Interviewer: The target is a DUF3303 domain-containing protein from the TACK group: MPTYIYFVLYKLKELSPEEEERARNEWEKITEEWPPEVRLIGVYDHAWGTEYNGIMVLESESMDSFTRFWKWFRDKVRWYVPETRTIIATKR

The starting antibody Fv, numbered sequentially along each chain, is: VH: QVQLVQSGAEVKKPGSSVKVSCKASGYNFIFYYMHWVRQAPGQGLEWIGVIDPNNGETAYNQKFKGRATITADKSTSTAYMELSSLRSEDTAVYYCARDEPIAFFEFHYLGVWGQGTLVTVSS VL: QIQLTQSPSSLSASVGDRVTITCSASSSIEYLYWYQQKPGKAPKAWIYKTDRLQSGVPSRFSGSGSGTDYTLTISSLQPEDFATYYCQQYSNGVYTFGGGTKVEIK

Folding the sequences together gives this model.
């Protein structure tokens, strides 16, 4: 079975200090509830050559696991991550 | 409750090595950078380095590069700092400290600290 | 590597005094962070991103600054504010601390 790799290009809303604190507190809760079937590989600043602010890289053994994760995750972060583009690959 | 618990005090001879442990609990270990900071008696804070416990990537204060080795074991939620070729000036309290989570935003401050481990280097 | 110089290295003040601690960077930085440390204890995060108080920090504390010059101010010093205060910065993957300022109450 292949491992799927997800390159999530993202844009960020500019946040006030209060909004940054809210996002920080929500992220701590998100990491506590993070499903083990989807692994965070890393988050990288700048996606130079594109209009995006950065790249989040994830992997899973099942696209179904990623789809359920993404619905849950996006609902929690969309208020400050308004735009994403996901490029999907398989690991050799 | 978020907590960092360090191994006990050590007495070492010059030229030897020490390995200090830091057990994390109450949060998801792989989502937060772990730092090591030391404080010699009566002196200020000195940053040693950092590890990403998810992938094992590290960065070091240049002063300690070649002598300090920071590692993490995600199965036990434990970080380690090993300092080799010890000298008397390495006598200090060694702290582990958790950075903010890896997220879309970085905050670059150490919000949770271990209790500290006294390492004494004497002949 | 950016160096942080704190001044004064120590000070004595009376309860109710306004206290100002400075932290100067060797080159421009984006944000400065402050920690409070009491004797025999680990440091505590106190002020983050220059001017934002950590939860539980009394409102008599404030932070300010930009570029190379930053301050921590206590508007009315209290007995529990006796501690050493450290500034810290991040730049290019590297953390550095200032030398500390010890605040003693007369």
């Amino acid at each position: 079975m292949p491992t799927y790799i997800y390159f999530v290009l993202y844009k960020l809303k500019e946040l006030s200090p209060e909004e940054e604190e809210r996002a920080r507190n929500e992220w701590e809760k998100i990491t506590e509830e993070w499903p083990p079937e989807v692994r965070l590989i890393g988050v990288y600043d700048h996606a130079w050559g594109t209009e995006y602010n950065g790249i989040m890289v994830l992997e899973s053994e099942s696209m179904d696991s990623f789809t359920r994760f993404w619905k849950w995750f996006r609902d929690k972060v969309r208020w400050y991550v308004p735009e994403t583009r996901t490029i999907i690959a398989t690991k050799r | 409750q978020v907590q960092l618990v360090q191994s006990g005090a050590e007495v070492k001879k010059p030229g030897s090595s020490v390995k200090v442990s830091c057990k994390a609990s109450g949060y998801n270990f792989i989502f937060y950078y772990m730092h090591w900071v030391r404080q010699a008696p009566g002196q200020g804070l000195e940053w040693i380095g950092v590890i990403d416990p998810n992938n094992g990537e590290t960065a070091y204060n240049q002063k300690f590069k070649g002598r300090a080795t920071i590692t993490a074991d995600k199965s036990t939620s434990t970080a380690y700092m090993e300092l080799s070729s010890l000298r008397s000036e390495d006598t200090a309290v060694y702290y582990c400290a958790r950075d903010e989570p890896i997220a879309f935003f970085e905050f670059h401050y150490l919000g949770v600290w271990g209790q500290g481990t006294l390492v004494t280097v004497s002949s | 590597q950016i160096q942080l110089t704190q001044s004064p290295s120590s000070l004595s003040a009376s309860v109710g005094d306004r206290v100002t601690i400075t932290c100067s960077a060797s080159s421009s930085i984006e944000y400065l962070y402050w920690y409070q440390q009491k004797p025999g204890k680990a440091p505590k995060a106190w002020i983050y991103k220059t001017d934002r108080l950590q939860s539980g920090v009394p409102s008599r504390f404030s932070g300010s600054g930009s570029g190379t010059d930053y301050t921590l101010t206590i508007s009315s010093l209290q007995p529990e504010d006796f501690a050493t205060y450290y500034c810290q910065q991040y730049s290019n993957g590297v953390y550095t601390f200032g030398g500390g300022t010890k605040v003693e109450i007369k």

Designer: All structures and binding outcomes here are computed predictions, not measurements.

Interviewer: The first variant is heavy Y32R, E100Y and I102F. Heavy Tyr32 grazes target Glu28 and Thr31, while heavy Glu100 and Ile102 brush target Arg24 and Trp27, respectively. How would you characterise the outcome?

Designer: Predicted binding is impaired, so the start remains the parent sequence. Heavy Arg32 forms a salt bridge with target Glu28, and heavy Tyr100 hydrogen-bonds to target Arg24. These gains don't explain the decline.

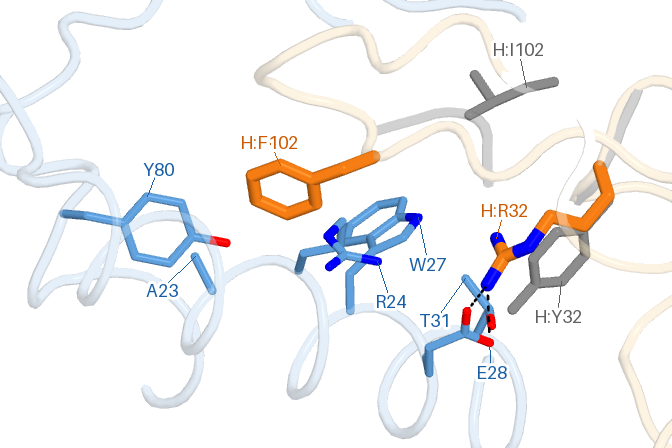
Heavy I102F and Y32R near target Trp27, Glu28 and Thr31, with old side chains gray, new ones orange and target residues blue. These views use one predicted model apiece and draw its polar contacts as dashes; the discussion ignores those that don't recur across predictions.

Interviewer: Heavy Phe31 lies against target Trp27, Thr31, Trp34 and Leu40, and light Lys49 pairs with target Glu20. What would you anticipate from heavy F31S with light K49N?

Designer: A large predicted decline. No reliable binding arrangement emerges, so the new contacts are unknown. Losing the aromatic ring, the charge or both could be responsible.

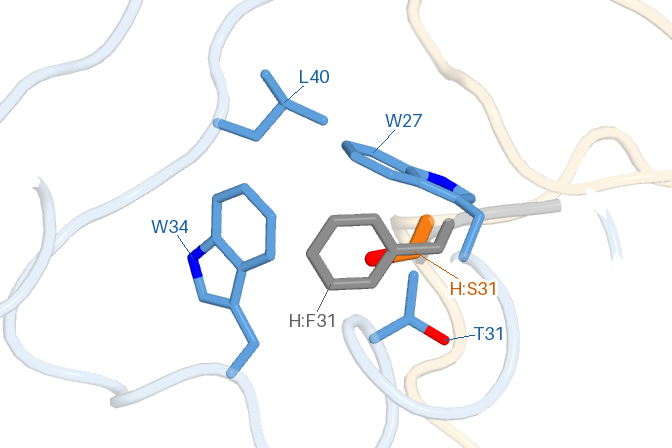
Heavy F31S with target Trp27, Thr31, Trp34 and Leu40.

Interviewer: In CDR-H3, heavy Ala103 rests on target Trp27, and heavy Glu106 sits near target Asp45. Is the binder worse after heavy A103G and E106K?

Designer: No, it is predicted to bind better and becomes the parent sequence. Heavy Gly103 only skims target Trp27 and Val43, while heavy Lys106 lies against target Asp45. Relieving repulsion between two acids plausibly helps, though glycine may contribute too.

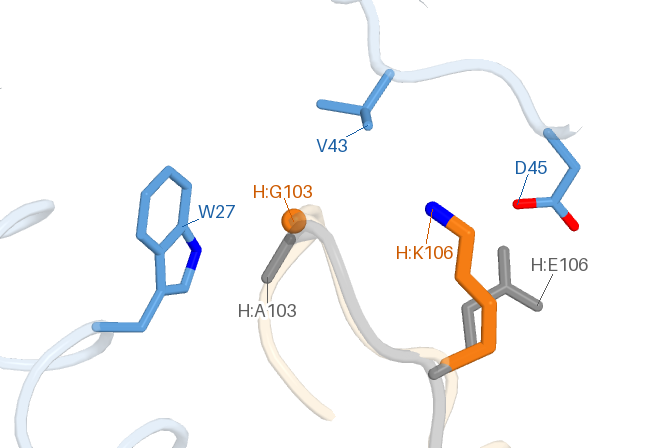
Heavy A103G and E106K with target Trp27, Val43 and Asp45.

Interviewer: Heavy Glu100 now pairs with target Arg24 but sits near target Glu28. Heavy Phe107 touches that arginine too, and heavy His108 has no steady contact. Would ordering heavy E100P, F107Y and H108Y give me a better binder?

Designer: Yes, a better one is predicted, and all three edits carry forward. Heavy Tyr107 adds a hydrogen bond to target Glu20, while the other two make no lasting contact. The added hydroxyl and the removed acid may both help.

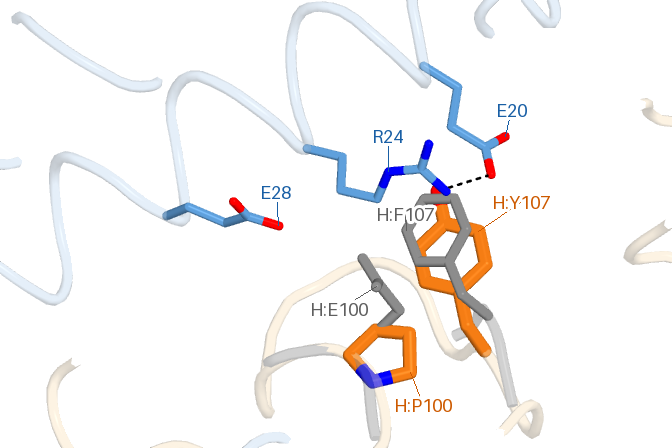
Heavy F107Y and E100P with target Glu20, Arg24 and Glu28.

Interviewer: Heavy Gly103 skims target Trp27, heavy Lys106 bonds to target Val43's backbone, and light Arg52 pairs with target Glu20. Heavy G103W and K106F with light R52K: keep or toss?

Designer: Toss; modelled binding worsens sharply. Heavy Trp103 reaches target Met56 and Phe73, heavy Phe104 loses both, and the binder shifts, suggesting competition for one pocket. The backbone bond and salt bridge also disappear.

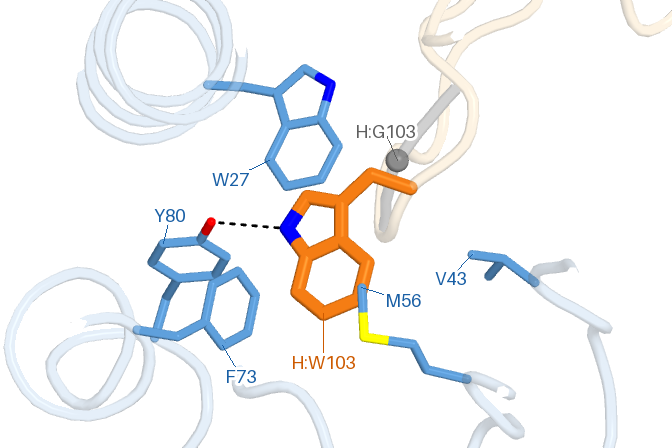
Heavy G103W with target Trp27, Met56, Phe73 and Tyr80.

Interviewer: Heavy Gly103 is beside target Trp27, while heavy Tyr107 and light Arg52 both engage target Glu20. Do heavy G103S and Y107F with light R52Q reduce binding?

Designer: Yes, they reduce predicted binding. Heavy Ser103 presses against target Trp27, and heavy Ile102 loses its backbone hydrogen bond to that residue. Neither heavy Phe107 nor light Gln52 holds target Glu20, which probably adds to the cost.

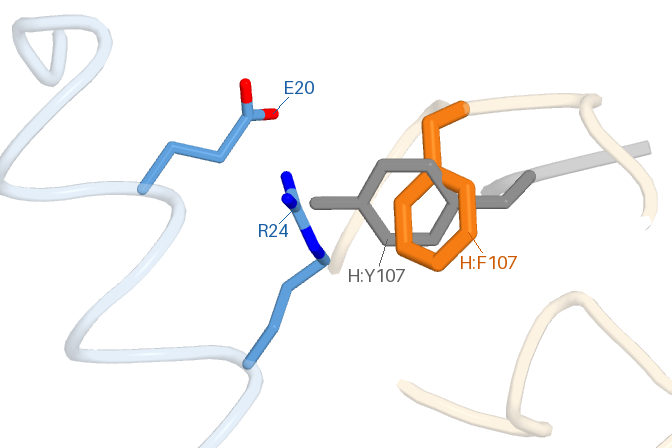
Heavy Y107F with target Glu20 and Arg24.

Interviewer: Heavy Phe31 covers target Thr31, Trp34 and Leu40, and heavy Phe105 meets target Leu12, Leu15, Glu20 and Tyr80. How would you characterise heavy F31V with F105I?

Designer: Computed binding is greatly impaired. Heavy Val31 keeps only target Thr31, and heavy Ile105 trades target Leu12 for Ala23. These smaller hydrophobic side chains seem to lack the necessary reach.

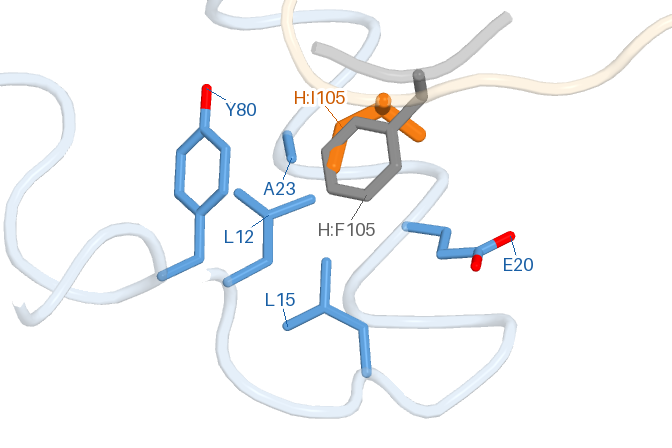
Heavy F105I with target Leu12, Leu15, Ala23 and Tyr80.

Interviewer: Heavy Tyr27 grazes target Glu32, heavy Ile102 bonds through its backbone to target Trp27, and heavy Phe105 sits by target Leu15 and Glu20. What do you expect from heavy Y27V, I102Y and F105W?

Designer: A decline in predicted binding. Heavy Tyr102 gains contacts with target Leu40, Gly42 and Val43. However, heavy Val27 has no steady partner, heavy Trp105 loses target Glu20, and heavy Lys106 leaves target Asp45, perhaps outweighing those gains.

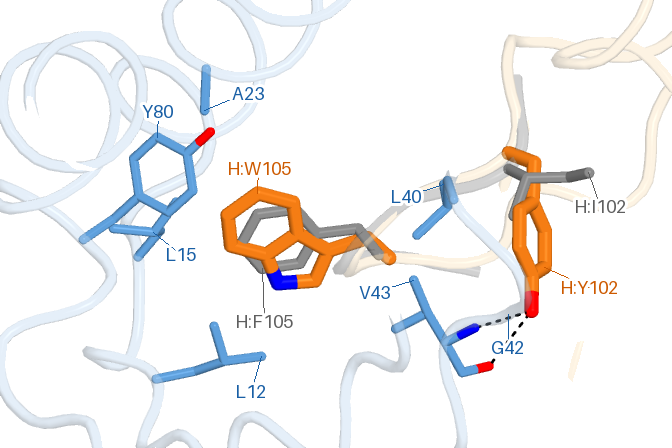
Heavy F105W and I102Y with target Leu12, Leu15, Leu40 and Val43.

Interviewer: Heavy Ile102 has that bond to target Trp27, while heavy Gly111 and light Leu32 lack steady contacts. Is binding worse after heavy I102E and G111D with light L32I?

Designer: No, it is predicted to be about the same, and the parent sequence stays. Heavy Glu102 keeps the bond and adds another to target Val43's backbone, while heavy Asp111 approaches the like-charged target Glu28. Gains and costs may cancel.

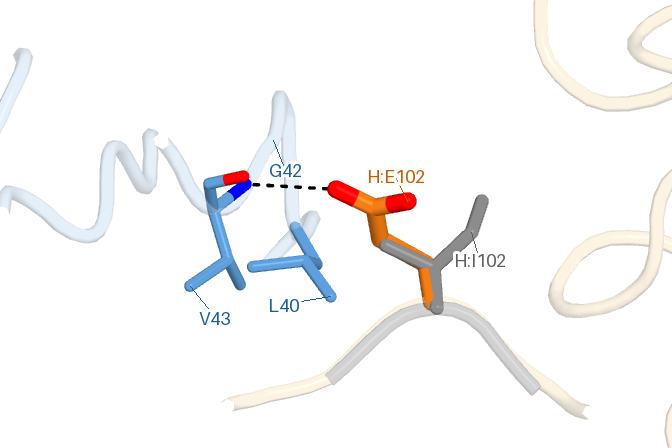
Heavy I102E with target Leu40, Gly42 and Val43.

Interviewer: Heavy Phe104 nestles among target Tyr10, Leu12, Trp27, Met56, Phe73, Tyr80 and Val81, and light Arg52 engages target Pro17 and Glu20. Would heavy F104V with light R52N give me a better binder?

Designer: No, a worse one is expected. Heavy Val104 reaches only target Tyr10 and Leu12, and light Asn52 loses the salt bridge. An underfilled pocket is a likely cause, though neither edit is isolated.

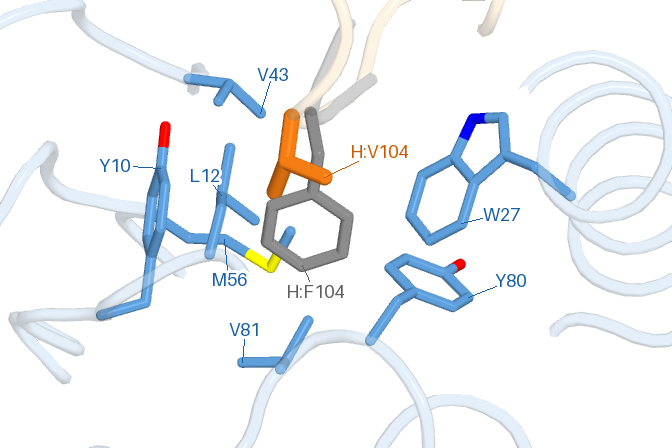
Heavy F104V with target Tyr10, Leu12, Trp27, Met56 and Tyr80.

Interviewer: Heavy D99Q and G111D with light V94P replace residues that have no steady target contact. Keep or toss?

Designer: Keep; predicted binding improves, making this the parent sequence. Heavy Asp111 again nears target Glu28, and the other two still lack contacts. Elsewhere, heavy Tyr109 settles against target Arg24, and light Tyr48 hydrogen-bonds to target Glu21. The benefit may come indirectly, through loop shape.

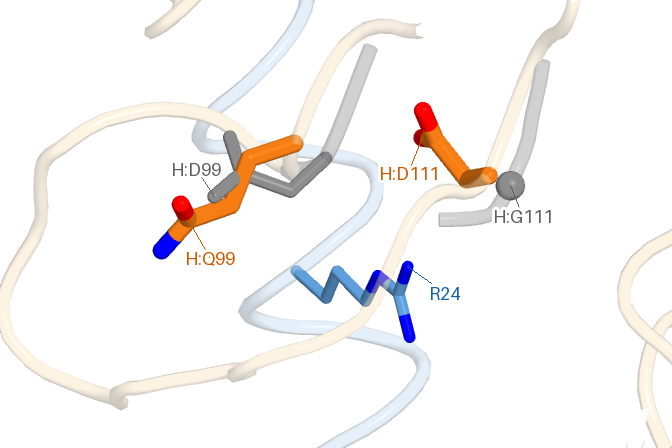
Heavy G111D and D99Q with target Arg24.

Interviewer: In CDR-H1, heavy Gly26 brushes target Glu32, heavy Asn28 bonds to target Thr31's backbone, and heavy Phe31 covers target Thr31, Trp34 and Leu40. Do heavy G26P, N28G and F31S reduce binding?

Designer: Yes, predicted binding falls steeply. Heavy Ser31 retains only target Thr31, the backbone bond goes, and heavy Asn54 loses its bond to target Leu40. This edge of the interface probably loosens.

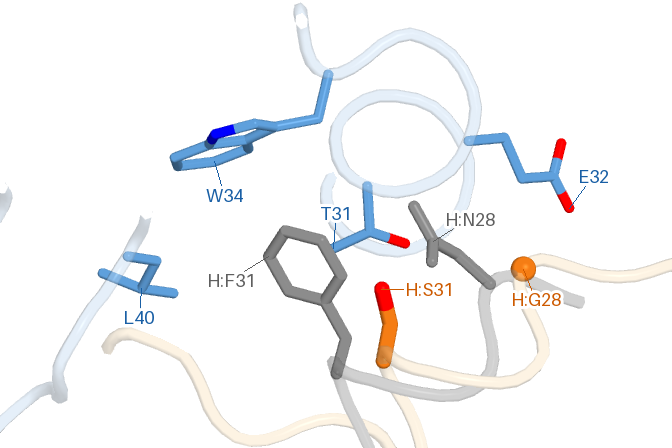
Heavy F31S and N28G with target Thr31, Glu32, Trp34 and Leu40.

Interviewer: Heavy Phe31 and Ile102 both touch target Leu40, and heavy Gly103 skims target Trp27. How would you characterise heavy F31T, I102L and G103A?

Designer: Modelled binding is severely impaired. Heavy Thr31 misses target Trp34 and Leu40. Heavy Ala103 leans on target Trp27, while heavy Leu102 loses the backbone bond to it. The missing ring is again a suspect, though not the only one.

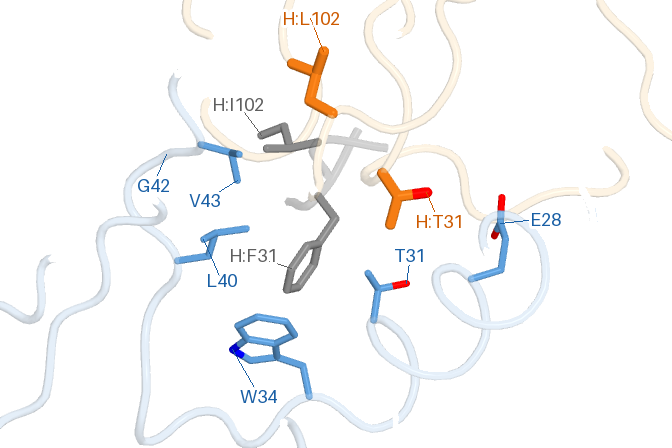
Heavy F31T and I102L with target Thr31, Trp34, Leu40 and Val43.

Interviewer: Heavy Pro100 grazes target Arg24, heavy Tyr107 bonds to target Glu20, and light Pro94 has no steady contact. What would you anticipate from heavy P100E and Y107F with light P94V?

Designer: A large predicted decline. Heavy Glu100 regains its salt bridge with target Arg24 but sits near target Glu28. The hydrogen bonds from heavy position 107 and light Tyr48 vanish, and the bridge apparently cannot compensate.

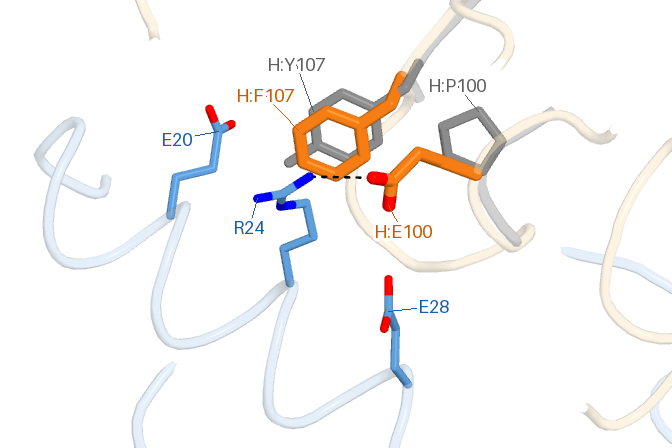
Heavy Y107F and P100E with target Glu20, Arg24 and Glu28.

Interviewer: Heavy Pro100, Gly103 and Tyr107 lie by target Arg24, Trp27 and Glu20, respectively. Is the binder worse than the parent sequence after heavy P100E, G103A and Y107F?

Designer: Yes, it is predicted to bind far worse, although heavy Glu100 and Arg98 form salt bridges with target Arg24 and Glu28. Heavy Ala103 meets target Trp27, and heavy Phe107 cannot hydrogen-bond to target Glu20. That bond and the loop's shape may matter more than extra charge pairs.

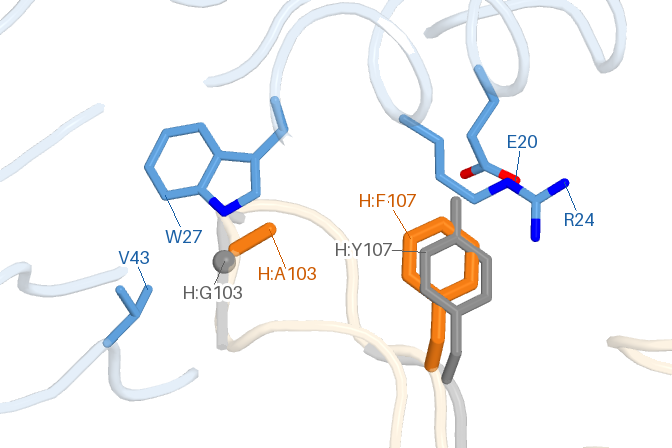
Heavy Y107F and G103A with target Glu20, Arg24, Trp27 and Val43.

Interviewer: Which design is best overall?

Designer: The one carrying heavy D99Q, E100P, A103G, E106K, F107Y, H108Y and G111D, plus light V94P. Its interface is confidently modelled, and it is predicted to bind far better than the start: VH: QVQLVQSGAEVKKPGSSVKVSCKASGYNFIFYYMHWVRQAPGQGLEWIGVIDPNNGETAYNQKFKGRATITADKSTSTAYMELSSLRSEDTAVYYCARQPPIGFFKYYYLDVWGQGTLVTVSS VL: QIQLTQSPSSLSASVGDRVTITCSASSSIEYLYWYQQKPGKAPKAWIYKTDRLQSGVPSRFSGSGSGTDYTLTISSLQPEDFATYYCQQYSNGPYTFGGGTKVEIK

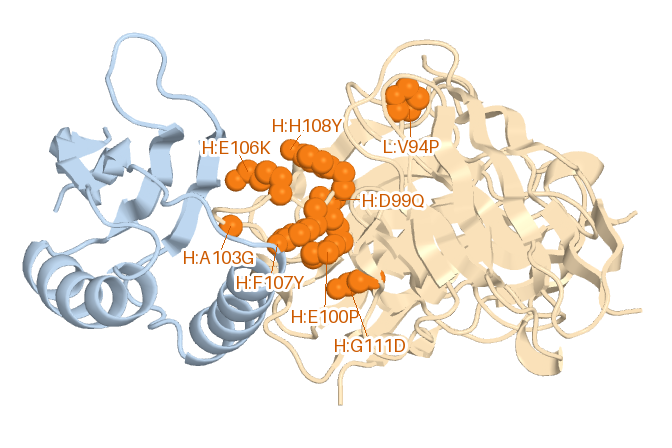
The final complex, with the target pale blue, the binder pale orange and side chains that differ from the start as orange spheres.

Interviewer: What does this target want from a binder?

Designer: The edits come in groups, so lessons about single positions are inferences. The predictions favor phenylalanine at heavy 104 in the hydrophobic pocket, at heavy 105 beside target Leu15 and Tyr80, and at heavy 31 over target Trp34 and Leu40. They favor surrounding target Glu20 with heavy Tyr107's hydroxyl and the positive charges of light Lys49 and Arg52, and placing heavy Lys106 by target Asp45. Heavy Pro100 and Gly103 seem to suit the loop's shape.

They disfavor shrinking heavy Phe31 or Phe104, enlarging heavy Gly103, and giving up the bonds to target Glu20. An added salt bridge elsewhere is no assurance of better predicted binding.